Designing a minibinder against a bacterial Smr domain-containing protein

The site on this bacterial Smr domain-containing protein posed a mixed chemical problem. Its helices and loops placed many acidic side chains beside hydrophobic ones and the occasional arginine, so a binder had to cover nonpolar surface while accommodating charges that prefer water.

Target sequence: MALIRATMDEPDYDAPIELPIDGVLDLHTFAPRDVKELLPVYFEECLERGITQVRVIHGKGTGALRELVHAQLRKIPQVTHYQLAGESGGGWGATIVELAPR

Starting binder, a helical chain of 64 residues: SKERKRTLEEMKEEDKRQRRYVKRMIKRIAKGSKVALRFLIQGLPNLSPELRKEAIEELKRRLQ

Folding the sequences together gives this model.
């Protein structure tokens, strides 16, 4: 029994689950028009789990989605700080967000 | 053998967390949130079998 759980914890969600609440939010599976509601909902669920740092993946592209995300982050009370993730590994394609309860 | 001893309390805490999650999403869905609906549908496979069934029944009532 315990061995089976350890195996299930690690390898094998063969279901196509796109959005675990684990502090990494990939926006590529969402329409840009949904971002305004998505961010506050996701952040609330993160805070409920004690997650206070979230990596929001918006891509590099034209920068339009990035700017939309940053505009929403400035409006969300729980956001205490945000910055681009840095240059390595596609960091400009993601924004690191710091959260606190409000 | 420590890995074999995930406790009953850990399993109960995960179930409580999942139930609170479903309850929060249902409340948002009742208010018209399409985002919360997508979260709940995409998260269904991660729910315990009984909670998954409960969530599906509630979604069916609301989506017709």
């Amino acid at each position: 029994m315990a061995l089976i759980r350890a195996t299930m914890d690690e390898p094998d969600y063969d279901a196509p689950i796109e959005l675990p609440i684990d502090g990494v939010l990939d926006l590529h599976t969402f329409a840009p028009r949904d971002v305004k509601e998505l961010l506050p909902v996701y952040f609330e669920e993160c805070l409920e789990r004690g997650i206070t740092q979230v990596r929001v993946i918006h891509g590099k592209g034209t920068g339009a989605l990035r700017e939309l995300v940053h505009a929403q982050l400035r409006k969300i009370p729980q956001v205490t700080h945000y910055q681009l993730a840095g240059e390595s590994g596609g960091g400009w394609g993601a924004t690191i967000v710091e959260l606190a309860p409000r | 053998s420590k890995e074999r001893k995930r406790t009953l309390e850990e399993m109960k805490e995960e179930d409580k967390r999942q139930r609170r999650y479903v309850k929060r999403m249902i409340k948002r869905i009742a208010k018209g949130s399409k985002v919360a609906l997508r979260f709940l549908i995409q998260g269904l496979p991660n729910l315990s079998p009984e909670l998954r069934k409960e969530a599906i029944e509630e979604l069916k009532r609301r989506l017709q």

All structures and binding effects were computed, and would need experiments to confirm them. Each variant was built on the best design so far, called the working design.

The predicted effect of R24S was much weaker binding. In the binder's first helix, Arg24 had formed salt bridges with target Glu45 and Glu48 and rested against the latter. Serine, short and uncharged, probably could not replace those interactions, and no reliable complex was predicted.

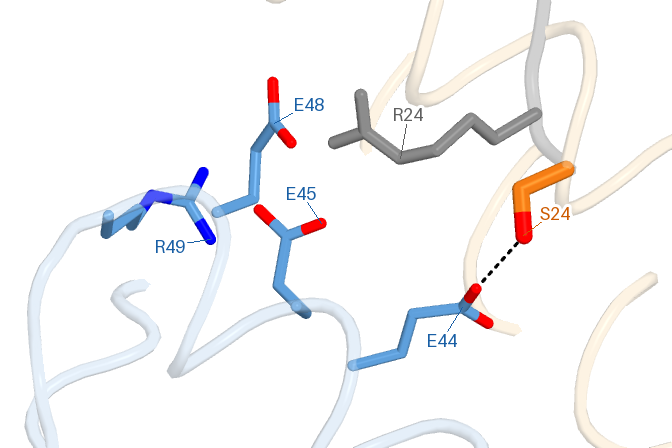
R24S near target Glu44, Glu45, Glu48 and Arg49, with the old side chain gray, the new one orange and target residues blue. In every panel, a dashed line is a polar contact in that particular model; the text follows the consensus of the predictions, so the two can differ.

When F39L was introduced, the predicted complex was tighter, and this variant became the working design. Phe39, in the binder's second helix, had contacted target Leu19, Leu38, Val41 and Tyr42. Leucine kept only target Leu19 and Leu38 as the binder shifted, suggesting that a smaller hydrophobic group let the helix settle better.

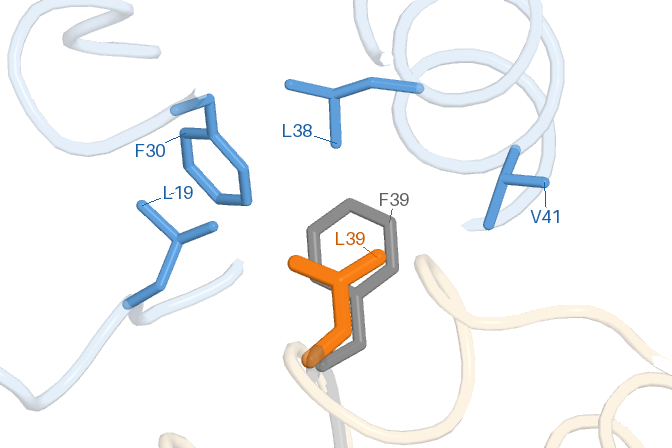
F39L with target Leu19, Phe30, Leu38 and Val41.

The R28L replacement severely compromised predicted affinity. Binder Arg28, in the first helix, had lain against target Val41 while pairing with Glu44 and Glu45. Leucine gave no dependable binding arrangement, so hydrocarbon alone was apparently insufficient beside these acids.

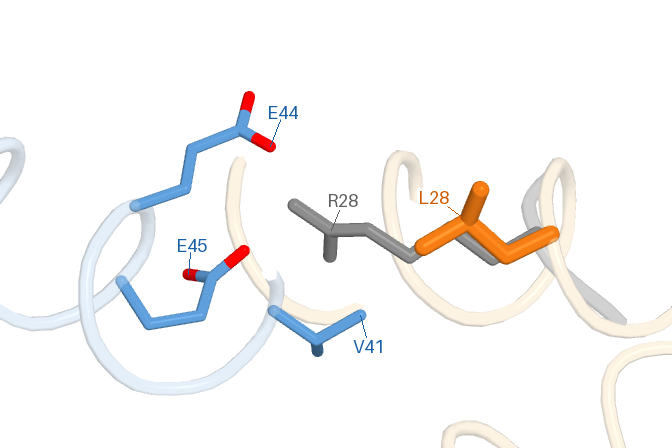
R28L with target Val41, Glu44 and Glu45.

Compared with the working design, the variant carrying D15Y and E50S showed a gain in predicted affinity, and both replacements were kept. Neither original residue had made steady contact. Binder Tyr15, in the first helix, now grazed target Asp14 and Pro16, while binder Ser50, in the third, hydrogen-bonded to that aspartate through backbone and side chain. The binder moved, bringing its Arg6 and Glu14 onto the same target loop and taking its Gln42 off target Leu19. Removing negative charge may also have helped, but neither replacement was tested alone.

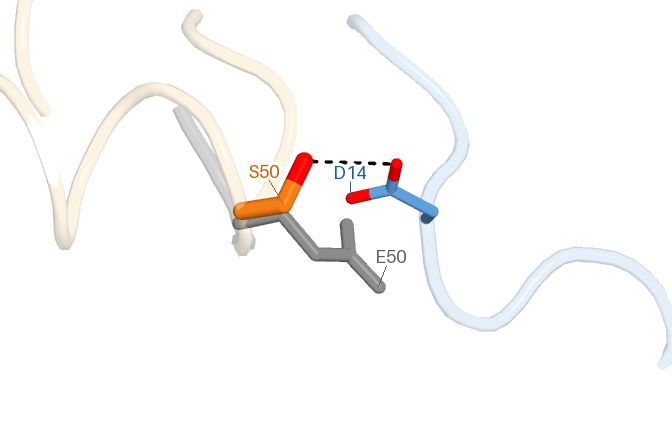
E50S with target Asp14.

With E14V and S48D in place, modelled binding was far weaker than for the working design. Glu14, in the binder's first helix, had touched target Pro16 and Glu18, hydrogen-bonded to the Leu19 backbone and paired with Arg49. Valine merely rested on target Pro16 and Ile17. In a binder loop, Asp48 lost serine's contacts with target Asp14 and Pro16, perhaps through repulsion between the acids. Either change could have been responsible.

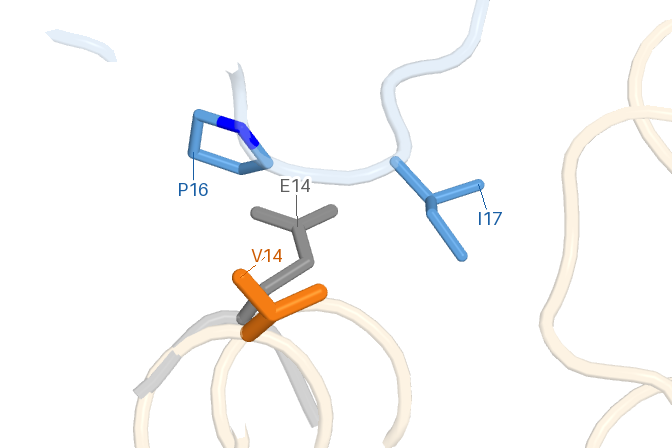
E14V with target Pro16 and Ile17.

The binder carrying Y15E and S33T was predicted to underperform the working design. Its Glu15 lost tyrosine's light touch on the target, and its loop residue Thr33 leaned on target Glu37 without serine's hydrogen bond. Binder Arg6 and Glu14 also lost loop contacts as the complex rearranged. The added negative charge and the missing hydrogen bond were both plausible costs.

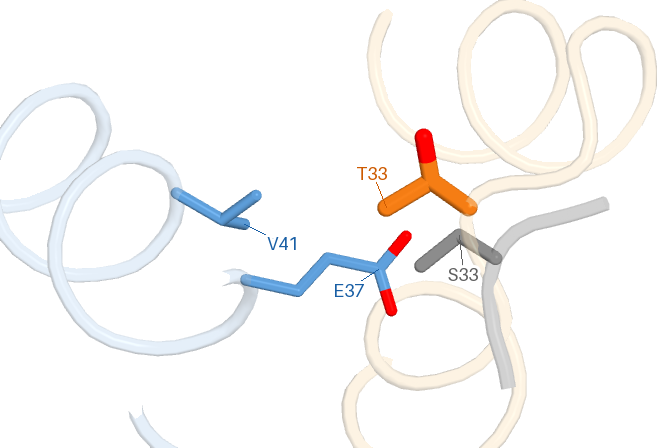
S33T with target Glu37 and Val41.

The expected effect of R38Q with N46S, both in the second helix, was stronger binding, and the pair was carried forward. Like arginine, binder Gln38 hydrogen-bonded to the target's Thr29 backbone and contacted its Phe30. Binder Asn46 had lain along target Ile17 to Leu19, bonding to their backbone, whereas serine sat against Glu18 and Pro20. Binder Gln42 now reached target Thr29 and Phe30, and binder Tyr21 reached target Pro20, although binder Glu14 left the loop. The benefit may have come from this overall reseating.

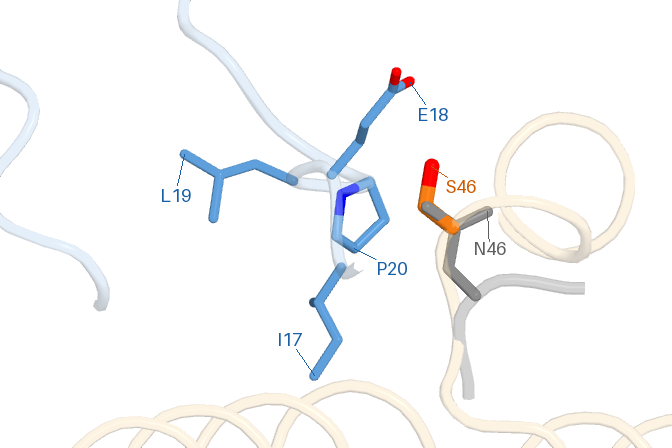
N46S with target Ile17, Glu18, Leu19 and Pro20.

When E14L was introduced, the computed complex was weaker. Binder Glu14 had still formed a salt bridge with target Arg49, while leucine only brushed target Glu18. The accompanying shift also broke the bridge from binder Arg24 to target Glu48. As with valine earlier, a hydrophobic side chain seemed a poor exchange for this acid.

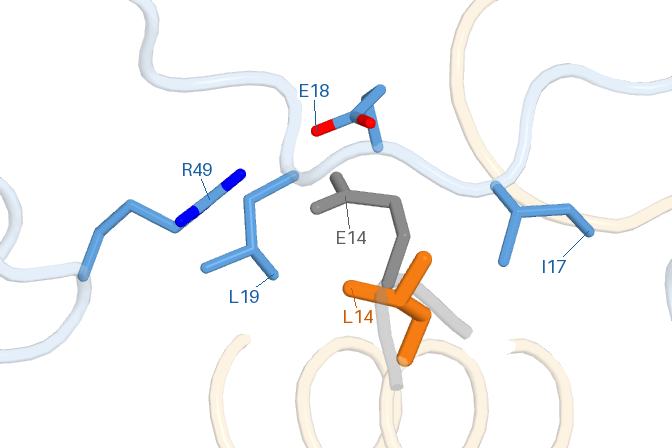
E14L with target Ile17, Glu18, Leu19 and Arg49.

Together, V35H and L39Y sharply reduced predicted affinity and left no convincing complex. In the binder's second helix, Val35 had nestled among target Asp34, Glu37, Leu38 and Val41, and binder Leu39 had met target Phe30 and Leu38. Larger, more polar rings probably fitted this patch badly, though their separate effects were unknown.

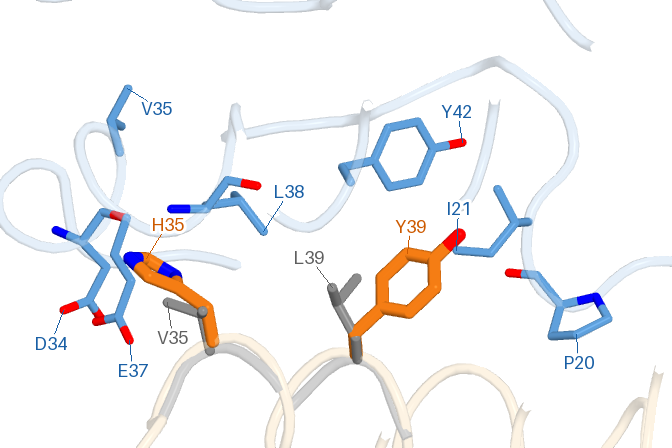
V35H and L39Y with target residues including Asp34, Glu37, Leu38 and Tyr42.

Relative to the working design, the variant with Y21F and R24K showed a large loss of predicted affinity. In the first helix, binder Phe21 kept target Glu45 but traded Pro20 and Ile21 for Leu19. Binder Lys24 preserved the salt bridges but not arginine's packing against target Glu48, and binder Arg28 lost its hold on target Glu45. The tyrosine hydroxyl, arginine's broad guanidinium group, or both may have helped position this helix.

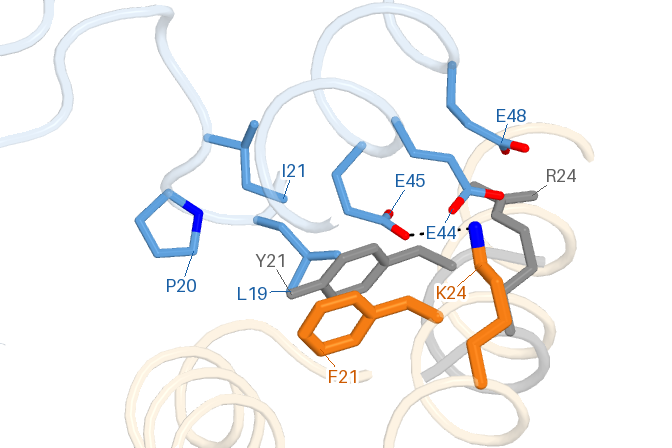
Y21F and R24K with target Leu19, Pro20, Ile21, Glu44, Glu45 and Glu48.

With R28K and S46P in place, predicted binding was much weaker, and the binder could not be placed reliably. Lysine kept the charge that faced target Glu44 and Glu45, but not arginine's hydrogen-bonding geometry. Proline, replacing the serine beside target Glu18 and Pro20, could have distorted the second helix. The variant did not distinguish these explanations.

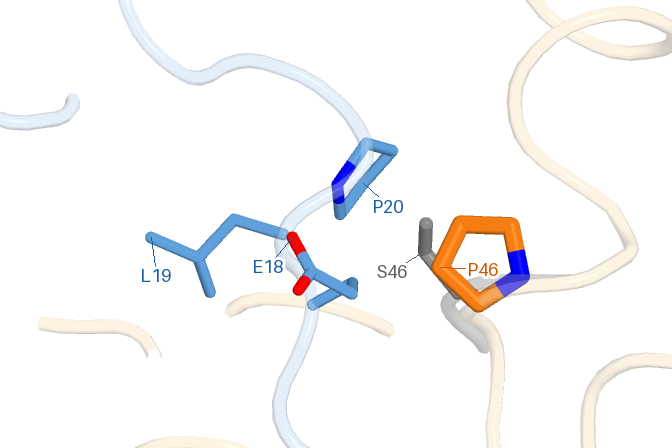
S46P with target Glu18, Leu19 and Pro20.

The binder carrying R24Q fell far short of the working design in computed binding, with no trustworthy docking. Glutamine can donate hydrogen bonds but could not reproduce the salt bridges to target Glu45 and Glu48. Alongside the serine result, this suggested that polarity alone was inadequate here.

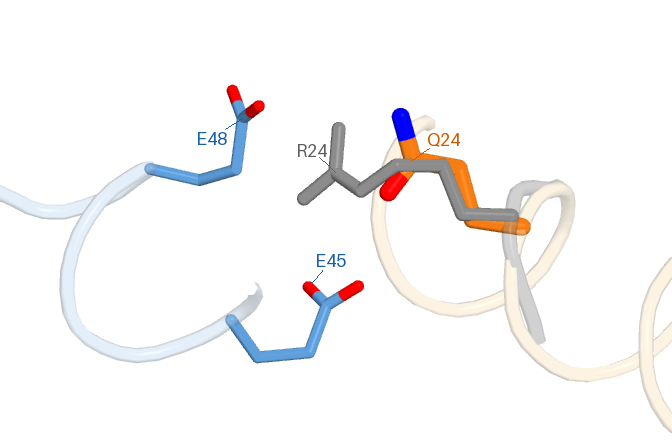
R24Q with target Glu45 and Glu48.

The predicted result of Y15F with R28G was far weaker binding, and no well-defined complex emerged. Binder Tyr15 had by then been resting on target Pro11, and phenylalanine removed only its hydroxyl. Glycine removed the entire side chain facing target Val41, Glu44 and Glu45, and tends to loosen helices. The earlier R28L result made it the stronger suspect, although it was not isolated.

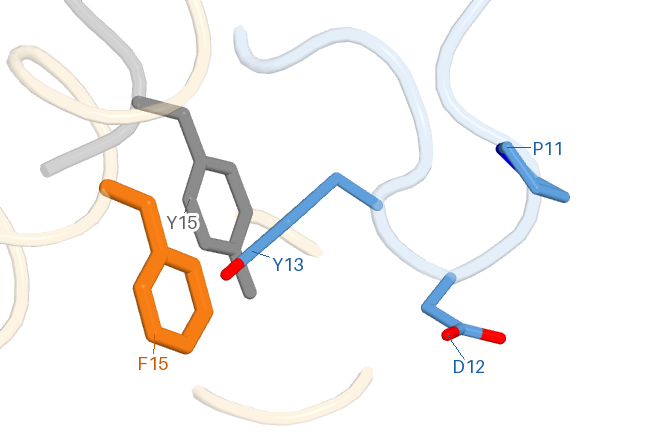
Y15F with target Pro11, Asp12 and Tyr13.

When V35E and Q38K were introduced, the modelled complex was much weaker and its geometry uncertain. Binder Glu35 would have put an acid beside target Asp34 and Glu37, where valine had provided nonpolar contact. Lysine may also have disturbed the hydrogen bond from binder Gln38 to the target's Thr29 backbone, though arginine had previously made that bond while carrying a positive charge.

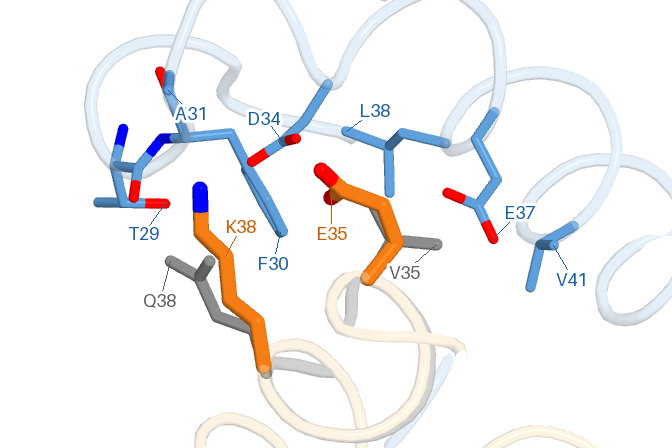
V35E and Q38K with target residues including Thr29, Phe30, Asp34 and Glu37.

The K12L and R17E replacements, both in the first helix, left predicted affinity about the same and were not kept. Binder Arg17 had sat near the like charge of target Arg49, and glutamate turned that encounter into a salt bridge. Meanwhile, binder Leu12 lost lysine's contact with target Tyr13 and the binder shifted, so a gain and a loss may have cancelled.

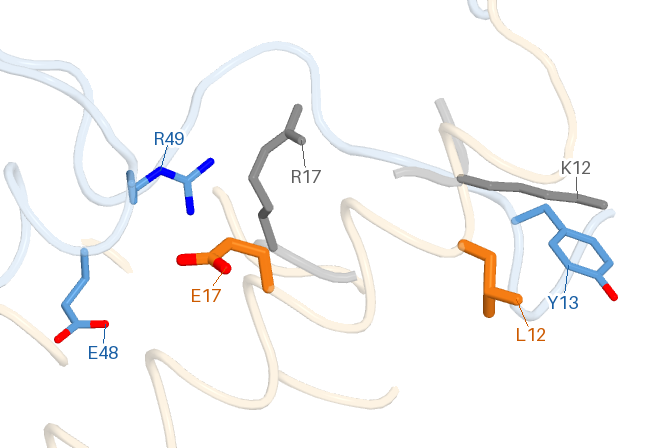
K12L and R17E with target Tyr13, Glu48 and Arg49.

Compared with the working design, the variant carrying L8R and R17Q gained predicted affinity and took its place. In the first helix, binder Arg8 gave up leucine's contact with target Tyr13, while binder Gln17 hydrogen-bonded to target Arg49. Together they may have relieved local repulsion while preserving the binder's net charge toward an acidic target, but the credit could not be divided.

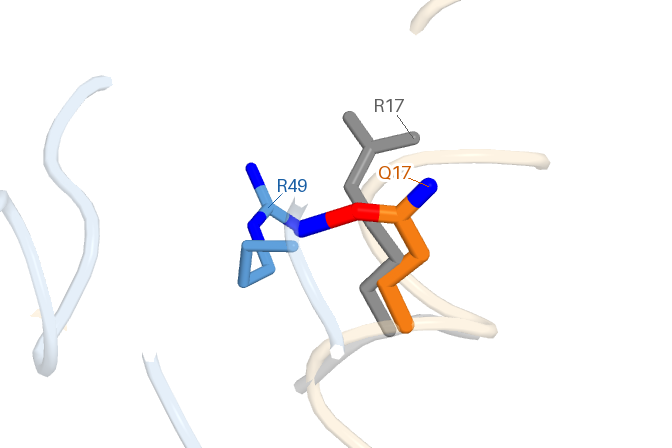
R17Q with target Arg49.

With S50G in place, expected binding was about the same, and serine was retained. Binder Ser50 no longer had its earlier hydrogen bonds to target Asp14, and glycine only skimmed target Thr7 in a shifted complex. There was apparently little left to lose at this position.

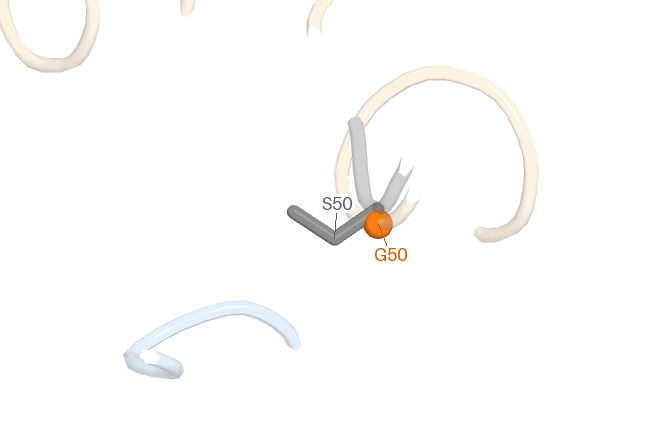
S50G, with no target residue close enough to be drawn.

The binder carrying R28M and Q42D was predicted to bind far worse than the working design and found no credible placement. Methionine could not form binder Arg28's salt bridges to target Glu44 and Glu45. In the second helix, binder Gln42 had hydrogen-bonded to target Thr29 and touched Phe30, contacts that a shorter, charged aspartate might not sustain. Both changes could have contributed.

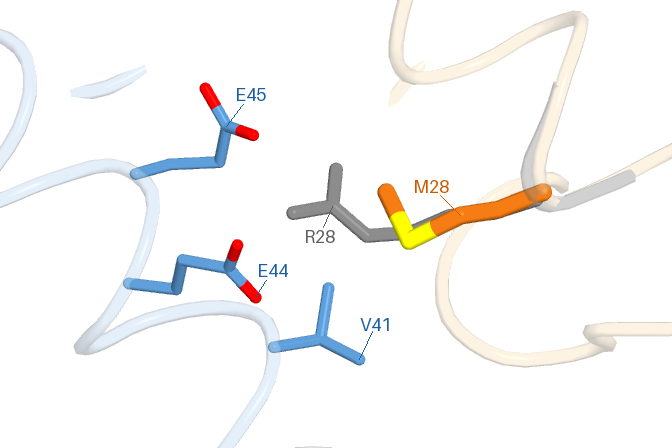
R28M with target Val41, Glu44 and Glu45.

The best design overall carried L8R, D15Y, R17Q, R38Q, F39L, N46S and E50S. It was predicted to bind far better than the starting binder, with a confidently modelled interface.

Final sequence: SKERKRTREEMKEEYKQQRRYVKRMIKRIAKGSKVALQLLIQGLPSLSPSLRKEAIEELKRRLQ

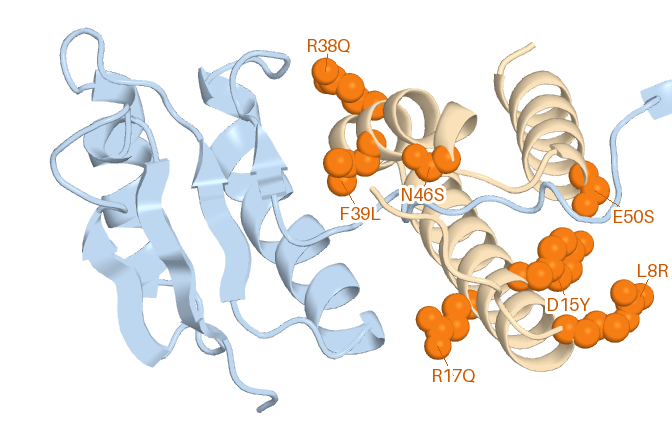
The whole final complex, with the target pale blue, the binder pale orange and side chains that differ from the start as orange spheres.

The predictions most consistently favored arginine at binder positions 24 and 28, facing target Glu44, Glu45 and Glu48. Every variant that replaced either was predicted to fare far worse, including those with lysine, although lysine was only tried alongside another change. Near target Arg49 the preference changed, favoring an acid at binder position 14 and, on evidence from a paired replacement, neutral glutamine at 17.

On the binder's second helix, the predictions favored compact hydrophobic residues, Val35 and Leu39, around target Leu38, with polar side chains at 38 and 42 hydrogen-bonding to target Thr29. Binder Tyr21 and Ser46 met the target loop around Pro20, though their individual contributions remained untested. The changes to avoid were loss of either central arginine, hydrophobic residues at binder position 14 and, more tentatively, bulky polar rings at 35 and 39 or new acids facing the target's own.